Substitutions in a minibinder against bacterial adenylosuccinate synthetase

A phenylalanine on one of the target's β-strands lay at the heart of the site, where a strand and a helix of the starting binder closed around it. The target was bacterial adenylosuccinate synthetase, an enzyme of purine biosynthesis, possibly represented here by a single domain. The binder had 67 residues, forming two strands and two helices. Every structure and outcome described here was computed, and none was measured.

Target sequence: MTTGRRRRCGWFDAVIARYAARVNGITDYFLTKLDVLSSLESVPVCVGYEIDGRRTRDMPMTQRDLCRAKPVYEELPGWWEDISGAREFDDLPAKARDYVLRLEQLAGAPVSCIGVGPGREQTIVRRDVLQDRP

Starting binder sequence: QIRPALMRAPDRNFMFIFMGENDEEILEAGDNVLEFLRERRGSDDEDFERRFRRNVREAIEELRRLQ

Structure prediction before any mutation:
Amino acid sequence: MTTGRRRRCGWFDAVIARYAARVNGITDYFLTKLDVLSSLESVPVCVGYEIDGRRTRDMPMTQRDLCRAKPVYEELPGWWEDISGAREFDDLPAKARDYVLRLEQLAGAPVSCIGVGPGREQTIVRRDVLQDRP
Amino acid sequence: QIRPALMRAPDRNFMFIFMGENDEEILEAGDNVLEFLRERRGSDDEDFERRFRRNVREAIEELRRLQ
């Protein structure tokens, strides 16, 4: 296998996430490693697509449209702060909290758990959905 | 480069968003989530963990196909 060209990583895609949540009945998100975003000046989120010069916020339903869709981004301010010490949601910088809240709004379900570092203890639990059922 | 992957939990209506700059970071994030869940539940569930790890690998392979 060739080493391959480094693929351009995608940013969080709220259109796909919202669609997946609806069709799968998703009630909650676990956002891992929010800390990887801490050094970005601006954090883009895909909020829609442009297809043949027209914009939509909906998931393209044909393979042709999906292959031709170009993401439309909303830019959110970065926080420029080490968050690995946060243990409660309110410990996060305001801009990091705003990012999480915007993801909830765009993706259509709460972010109930947030990872802020590589350790297992570095997880903020906003809703304990794992112990709500016997 | 940041590579968000979406992965549904095997036994719940819970979606994981994995942030990572490479495949190894996503795999490590998955293992850390499993340790967190194990501690939270107070028990092991080998079938759940096997399916969870499989789902993480599938999410990584899906990201690779988007080149």

That phenylalanine was target F30. The binder's second strand ran alongside it, with M15 and I17 making backbone hydrogen bonds to target D28, F30 and T32. The binder's first strand lay against target F12, I16 and A17, while its first helix covered target F30 and reached K33, R120 and D128. Each round was built on the working design, the best one so far, and compared with it.

Round 1 tested F14I/I17T, following which the modelled complex showed impaired binding. On the binder's second strand, F14 had rested on target D28, F30 and V129, and I17 had sat among target F12, Y29 and L31. The variant could not be placed reliably. A polar threonine seemed a poor match for that greasy patch, but the substitutions were not tested separately.

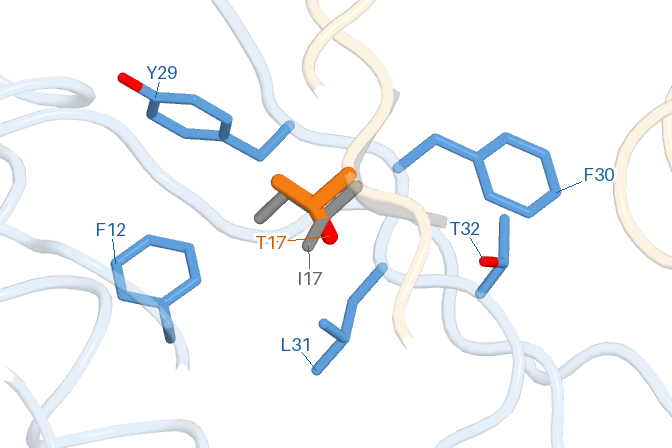
Binder I17T beside target F12, Y29, F30, L31 and T32, with the old side chain gray, the new one orange and the target's residues blue. Here and below, any dashes link polar atoms that lie close in one sampled model; only those that persist from model to model count as bonds in the text.

In round 2, the F14Y/F18D variant was predicted to bind less favorably than the working design. It added a hydroxyl to the ring near target D28 and replaced the ring lying on target T32 with a carboxylate. Either polar group might have been costly to bury, though no dependable pose emerged to show it.

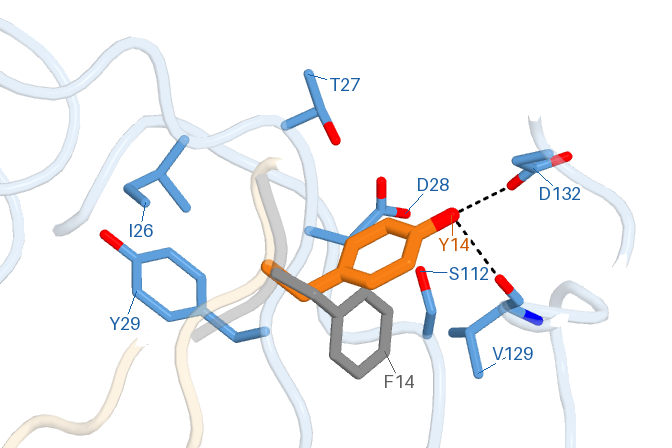
Binder F14Y with target D28, Y29, S112 and V129.

Round 3 introduced I17V/F18Y, and the result was a decline in predicted binding. Valine offered one carbon fewer to target F12, Y29 and L31, and tyrosine added a hydroxyl to the side chain by target T32. The binding mode was again uncertain, and the starting binder remained the working design.

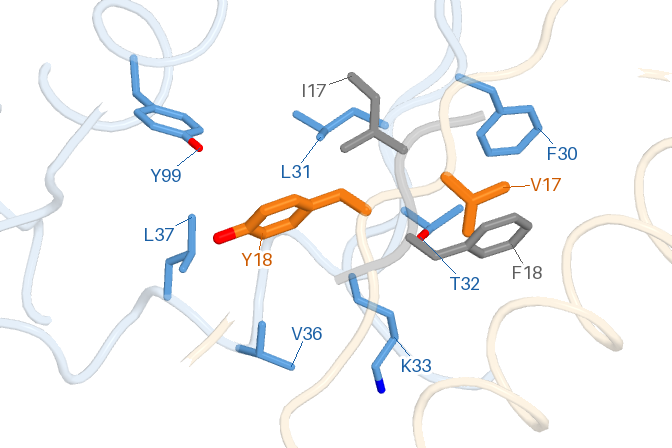
Binder I17V/F18Y with target F30, L31, T32 and K33.

In round 4, the predicted affinity of the F18L variant came out ahead. Leucine only grazed target T32, where phenylalanine had made fuller contact. Elsewhere, salt bridges formed from binder D11 to target R133 and from binder E28 to target K33, while binder N32 lost its hydrogen bond to the backbone of target P118. A smaller nonpolar side chain may have let the binder settle differently against the target. F18L was carried forward.

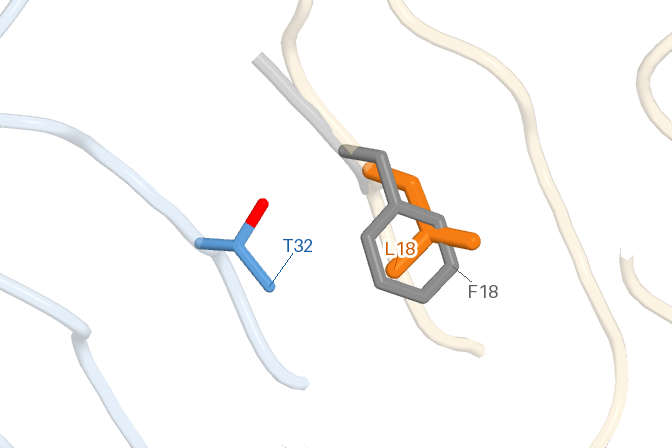
Binder F18L beside target T32.

Following R8L/M19F in round 5, the complex showed weaker predicted binding. On the binder's first strand, R8 had reached target N24 and I26, whereas leucine kept only I26. At the end of the second strand, phenylalanine added contacts with target L31 and V36, but methionine's hydrogen bond to target T32 disappeared, as did the bridge from binder E28 to target K33. The extra nonpolar contact apparently did not repay these losses.

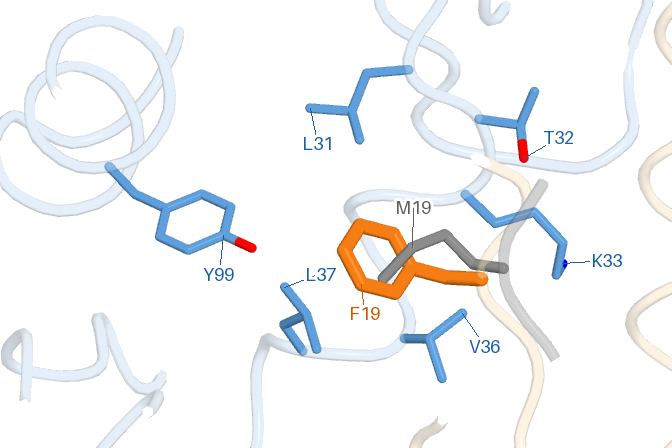
Binder M19F among target L31, T32, K33, V36 and L37.

In the simulations of round 6, L18T/Q67E was predicted to bind far less favorably than the working design. Binder T18 gained a hydrogen bond to target T32. At the binder's C-terminus, Q67 had brushed target R5, R6 and C9, and glutamate brushed only target T3. The bridge from binder D11 to target R133 was lost as well. These modest changes did not account for so large a drop.

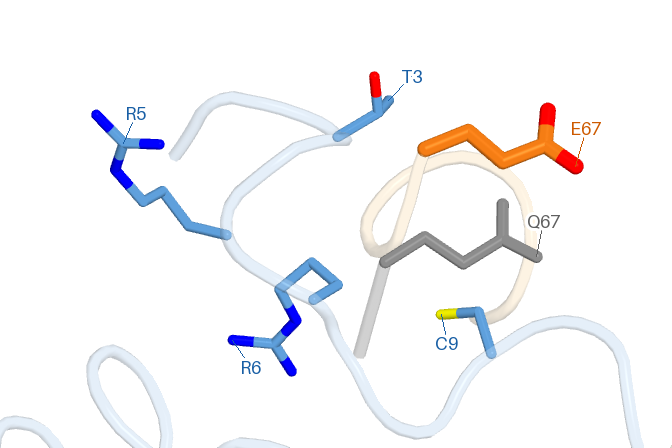
Binder Q67E near target T3, R5, R6 and C9.

Introducing N32D in round 7 gave no real shift in predicted binding. On the binder's first helix, asparagine had lightly touched target K33 and P118, and the similarly sized aspartate sat more firmly on P118. Its new charge formed no bridge to that lysine, and the bridge from binder D11 to target R133 was lost. The working design kept its asparagine.

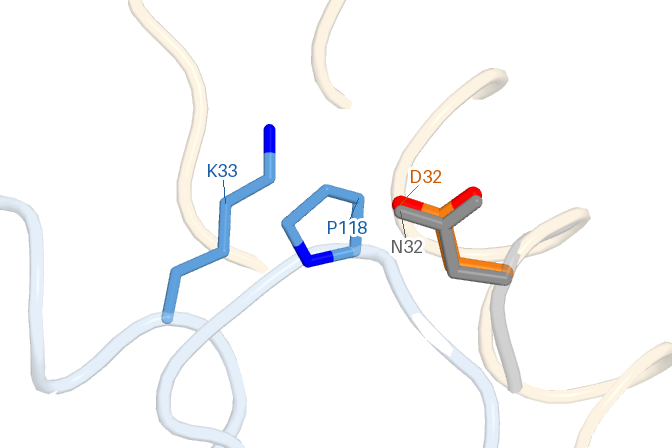
Binder N32D with target K33 and P118.

The computed affinity of F14Q/A29W, in round 8, came out far behind. Binder Q14 made hydrogen bonds to target D28 and S112 but gave up the ring's contacts with target Y29, V129 and L130. On the first helix, binder W29 spread over target T32 and K33, where alanine had met only K33, and the neighboring binder E28 lost its bridge to that lysine. Crowding by tryptophan, the lost nonpolar contacts or both could have been responsible.

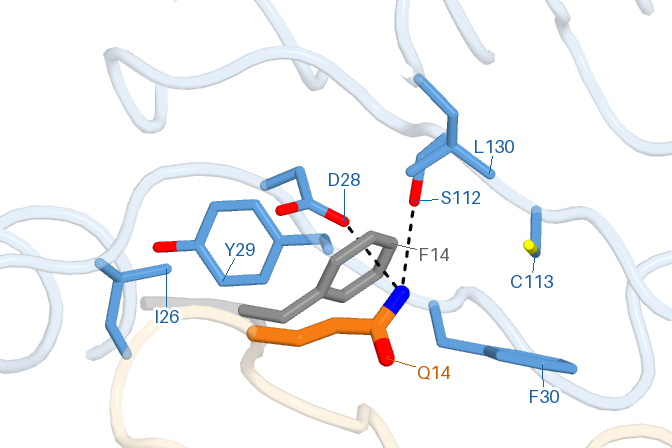
Binder F14Q with target D28, Y29, F30, S112 and L130.

Following Q1H/P4A in round 9, the modelled complex showed improved binding. At the binder's N-terminus, Q1 had rested on target G10, while histidine skimmed target R7, G10 and W11. In the first strand, alanine kept proline's contact with target F12 but not with W11. Binder I2 gained target L37 and lost a backbone hydrogen bond to target G10, and binder D11 lost its bridge to target R133. Removing proline's constraint may have helped I2 settle, although neither substitution could be credited alone. Both entered the working design.

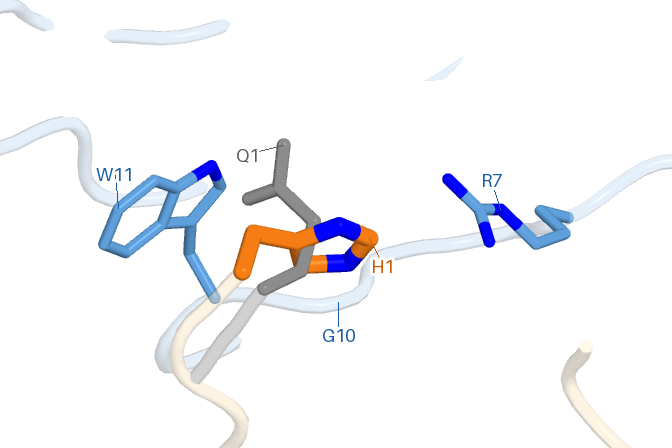
Binder Q1H near target R7, G10 and W11.

Simulated with the target in round 10, the E28Y variant was predicted to bind far less favorably. Binder E28 had formed a salt bridge from the first helix to target K33, and with tyrosine there the complex had no trustworthy pose. This single substitution suggested that the acid mattered, though the bulk of the ring might also have interfered.

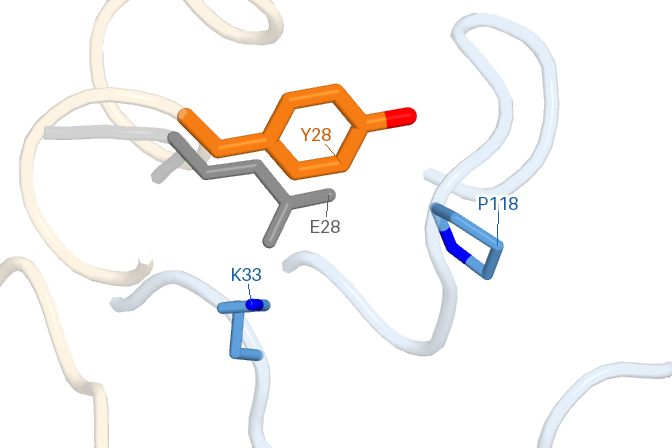
Binder E28Y with target K33 and P118.

Round 11 brought in M15I/E35D, with essentially no shift in predicted binding. Binder I15 kept methionine's contacts with target A20, I26 and Y29, along with the strand's backbone hydrogen bonds. On the first helix, the shorter D35 still touched target R120 but no longer formed a salt bridge. The pair was tolerated but not kept.

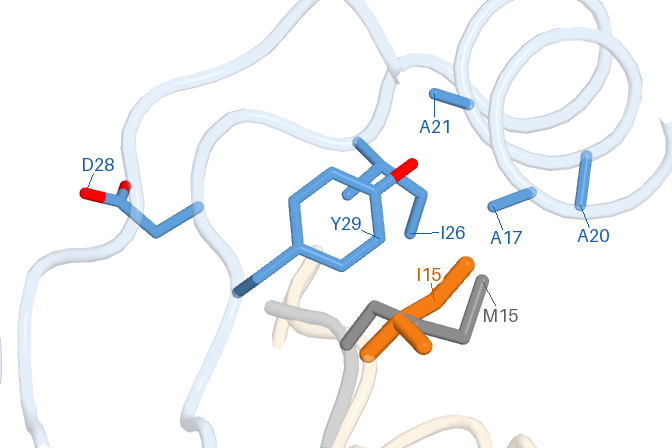
Binder M15I with target A20, I26, D28 and Y29.

In round 12, the predicted affinity of S43Y came out even. The serine, in the loop after the binder's first helix, had made no lasting contact. Tyrosine reached target L130, and binder R40 also came to touch that leucine. Extra contact at this edge seemed to add little, and serine stayed.

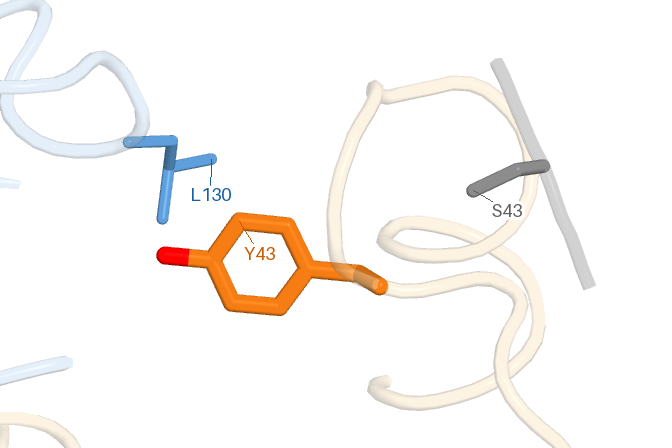
Binder S43Y near target L130, with the old binder laid onto the new pose.

Following A29G in round 13, the complex showed impaired binding in the prediction. Binder A29 had leaned on target K33, and glycine only grazed T32 and K33. Binder E25 lost its hydrogen bond with that lysine, and binder F14 slipped off target Y29 and F30. New contacts from binder I2, L6 and L18 did not compensate. Losing the methyl group probably removed a close fit, and glycine also tends to loosen helices.

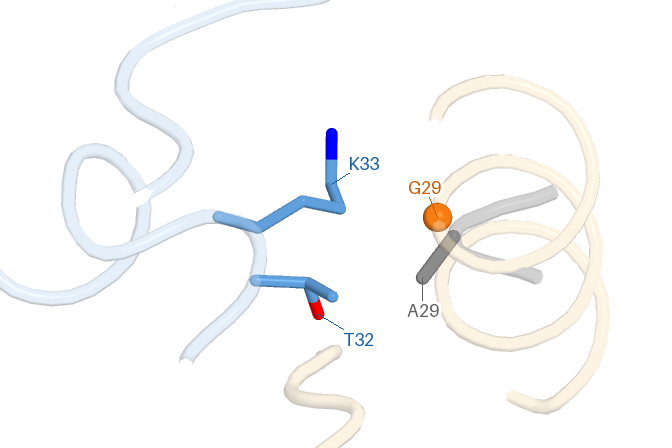
Binder A29G beside target T32 and K33.

In the simulations of round 14, H1M/L18R was predicted to bind much less favorably than the working design. Both original binder residues had made only faint contact, H1 around target W11 and L18 with target T32. The variant could not be positioned with confidence. A long, charged arginine on the paired strand was a plausible cause, but it was not isolated.

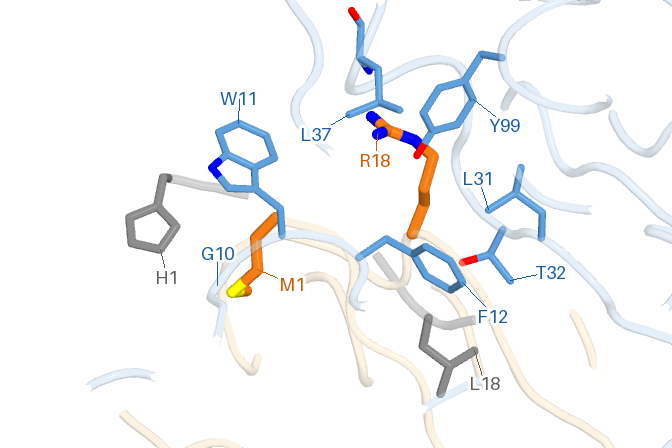
Binder H1M/L18R, laid onto the earlier design's pose, with target G10, W11, L31 and T32.

Round 15 introduced L37V/E39Q on the binder's first helix, and predicted binding declined. Valine still touched target L130, as leucine had. Glutamine stayed against target R120 but, being neutral, lost glutamate's salt bridge. That loss was the visible change, although valine's smaller size and weaker preference for helices might have contributed.

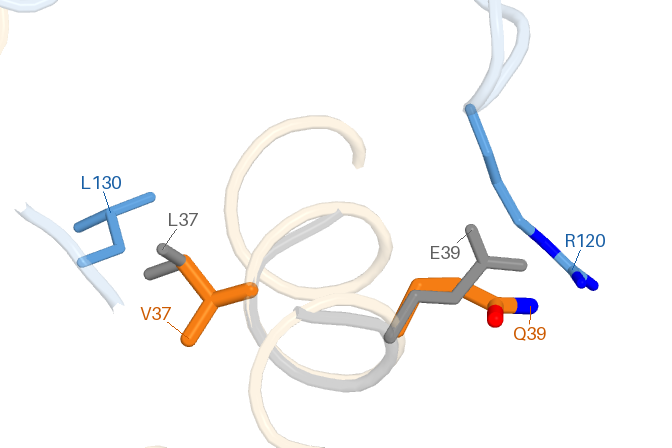
Binder L37V/E39Q with target R120 and L130.

The computed affinity of E25D, in round 16, came out level with the working design. Both acids at this position on the binder's first helix made the same backbone-mediated hydrogen bond with target K33, which probably explained why shortening the side chain mattered little. E25 was retained.

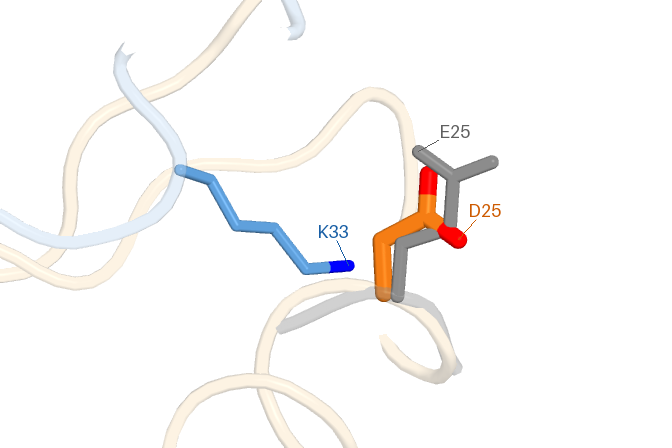
Binder E25D beside target K33.

Following R41Q/R65F in round 17, the modelled complex showed poorer binding. Binder position 41, on the first helix, grazed target L130 before and after. On the second helix, F65 brushed target R8, where arginine had made no stable contact. Binder N13 lost its contact with target G25, but these small differences left the result unexplained.

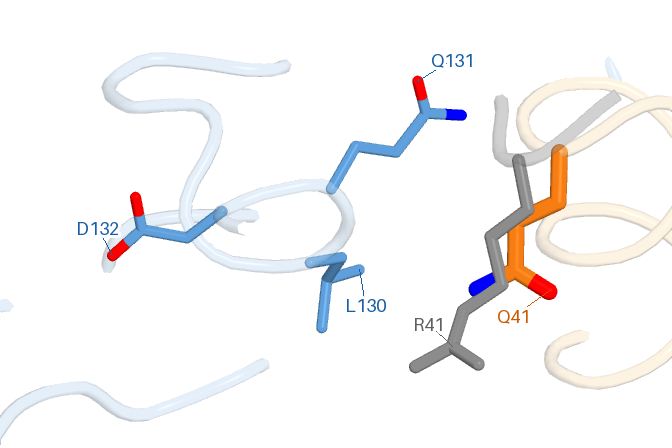
Binder R41Q near target L130, Q131 and D132.

In round 18, the F14I/N32D variant was predicted to bind more favorably than the working design. Binder I14 kept target D28, V129 and L130 while releasing Y29, F30 and S112. Binder D32 rested on target P118 as asparagine had, and binder F36 lost contact with target L130. Isoleucine suits β-strands, and N32D alone had been neutral on an earlier design, which hinted at position 14 without proving it. The result also cast more suspicion on I17T in round 1. Both substitutions were carried forward.

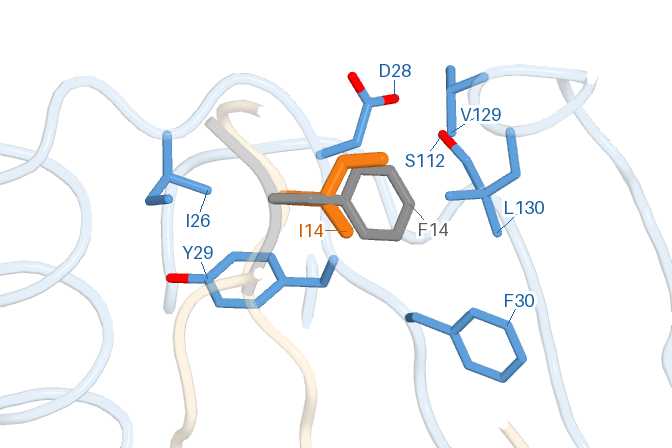
Binder F14I with target D28, Y29, F30, V129 and L130.

Introducing I14R/R41Y in round 19 produced no clear shift in predicted binding. Binder R14 exchanged contacts with target V129 and L130 for a salt bridge to D28, a hydrogen bond to S112 and contact with F30. Binder Y41 lay on target R133, where arginine had grazed L130 and D132. Binder R12 and N13 lost hydrogen bonds to the backbone of target V129 and G25, respectively. Gains and losses may have cancelled, and the pair was not kept.

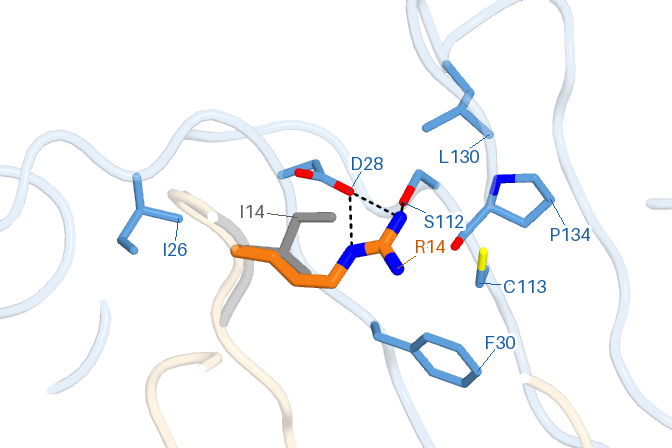
Binder I14R with target D28, F30, S112 and L130.

The best design overall was the one from round 18, carrying Q1H/P4A/F14I/F18L/N32D. It had a confidently modelled interface and was predicted to bind far better than the starting binder.

Final binder sequence: HIRAALMRAPDRNIMFILMGENDEEILEAGDDVLEFLRERRGSDDEDFERRFRRNVREAIEELRRLQ

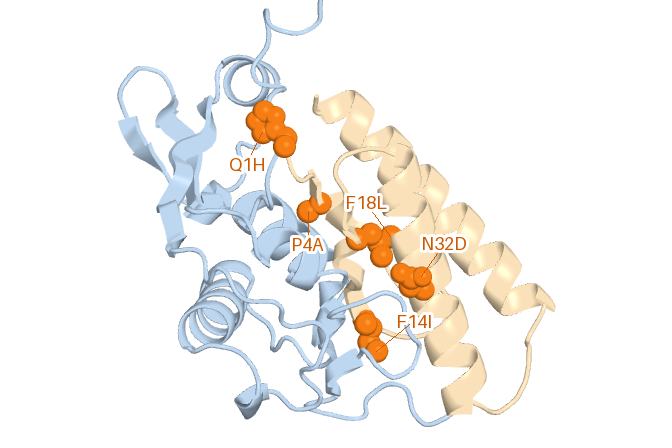
The whole final complex, with the target pale blue, the binder pale orange and the side chains that differ from the start shown as orange spheres.

The predictions favored a binder strand paired with target D28 to T32, with methionine or isoleucine at binder position 15 and isoleucine at 17 facing the nonpolar surface around target Y29. Binder F16, V33 and F36 covered target F30, and binder I2, A4 and L6 met target W11, F12 and I16, although most of these binder residues were never varied. Leucine was preferred to phenylalanine at binder position 18. Isoleucine at 14 belonged to the best design, though arginine was tolerated there alongside R41Y.

Around this core, the predictions favored acids facing the target's basic residues, most clearly binder E28 at target K33 and more tentatively binder E39 at target R120, with a small alanine at binder position 29. They argued against tyrosine at 28 and glycine at 29 and, on the weaker evidence of paired substitutions, against tryptophan at 29, smaller side chains at 17 and polar or charged ones at 18. An added hydrogen bond or a new contact at the rim was not, in itself, a sign of better predicted binding.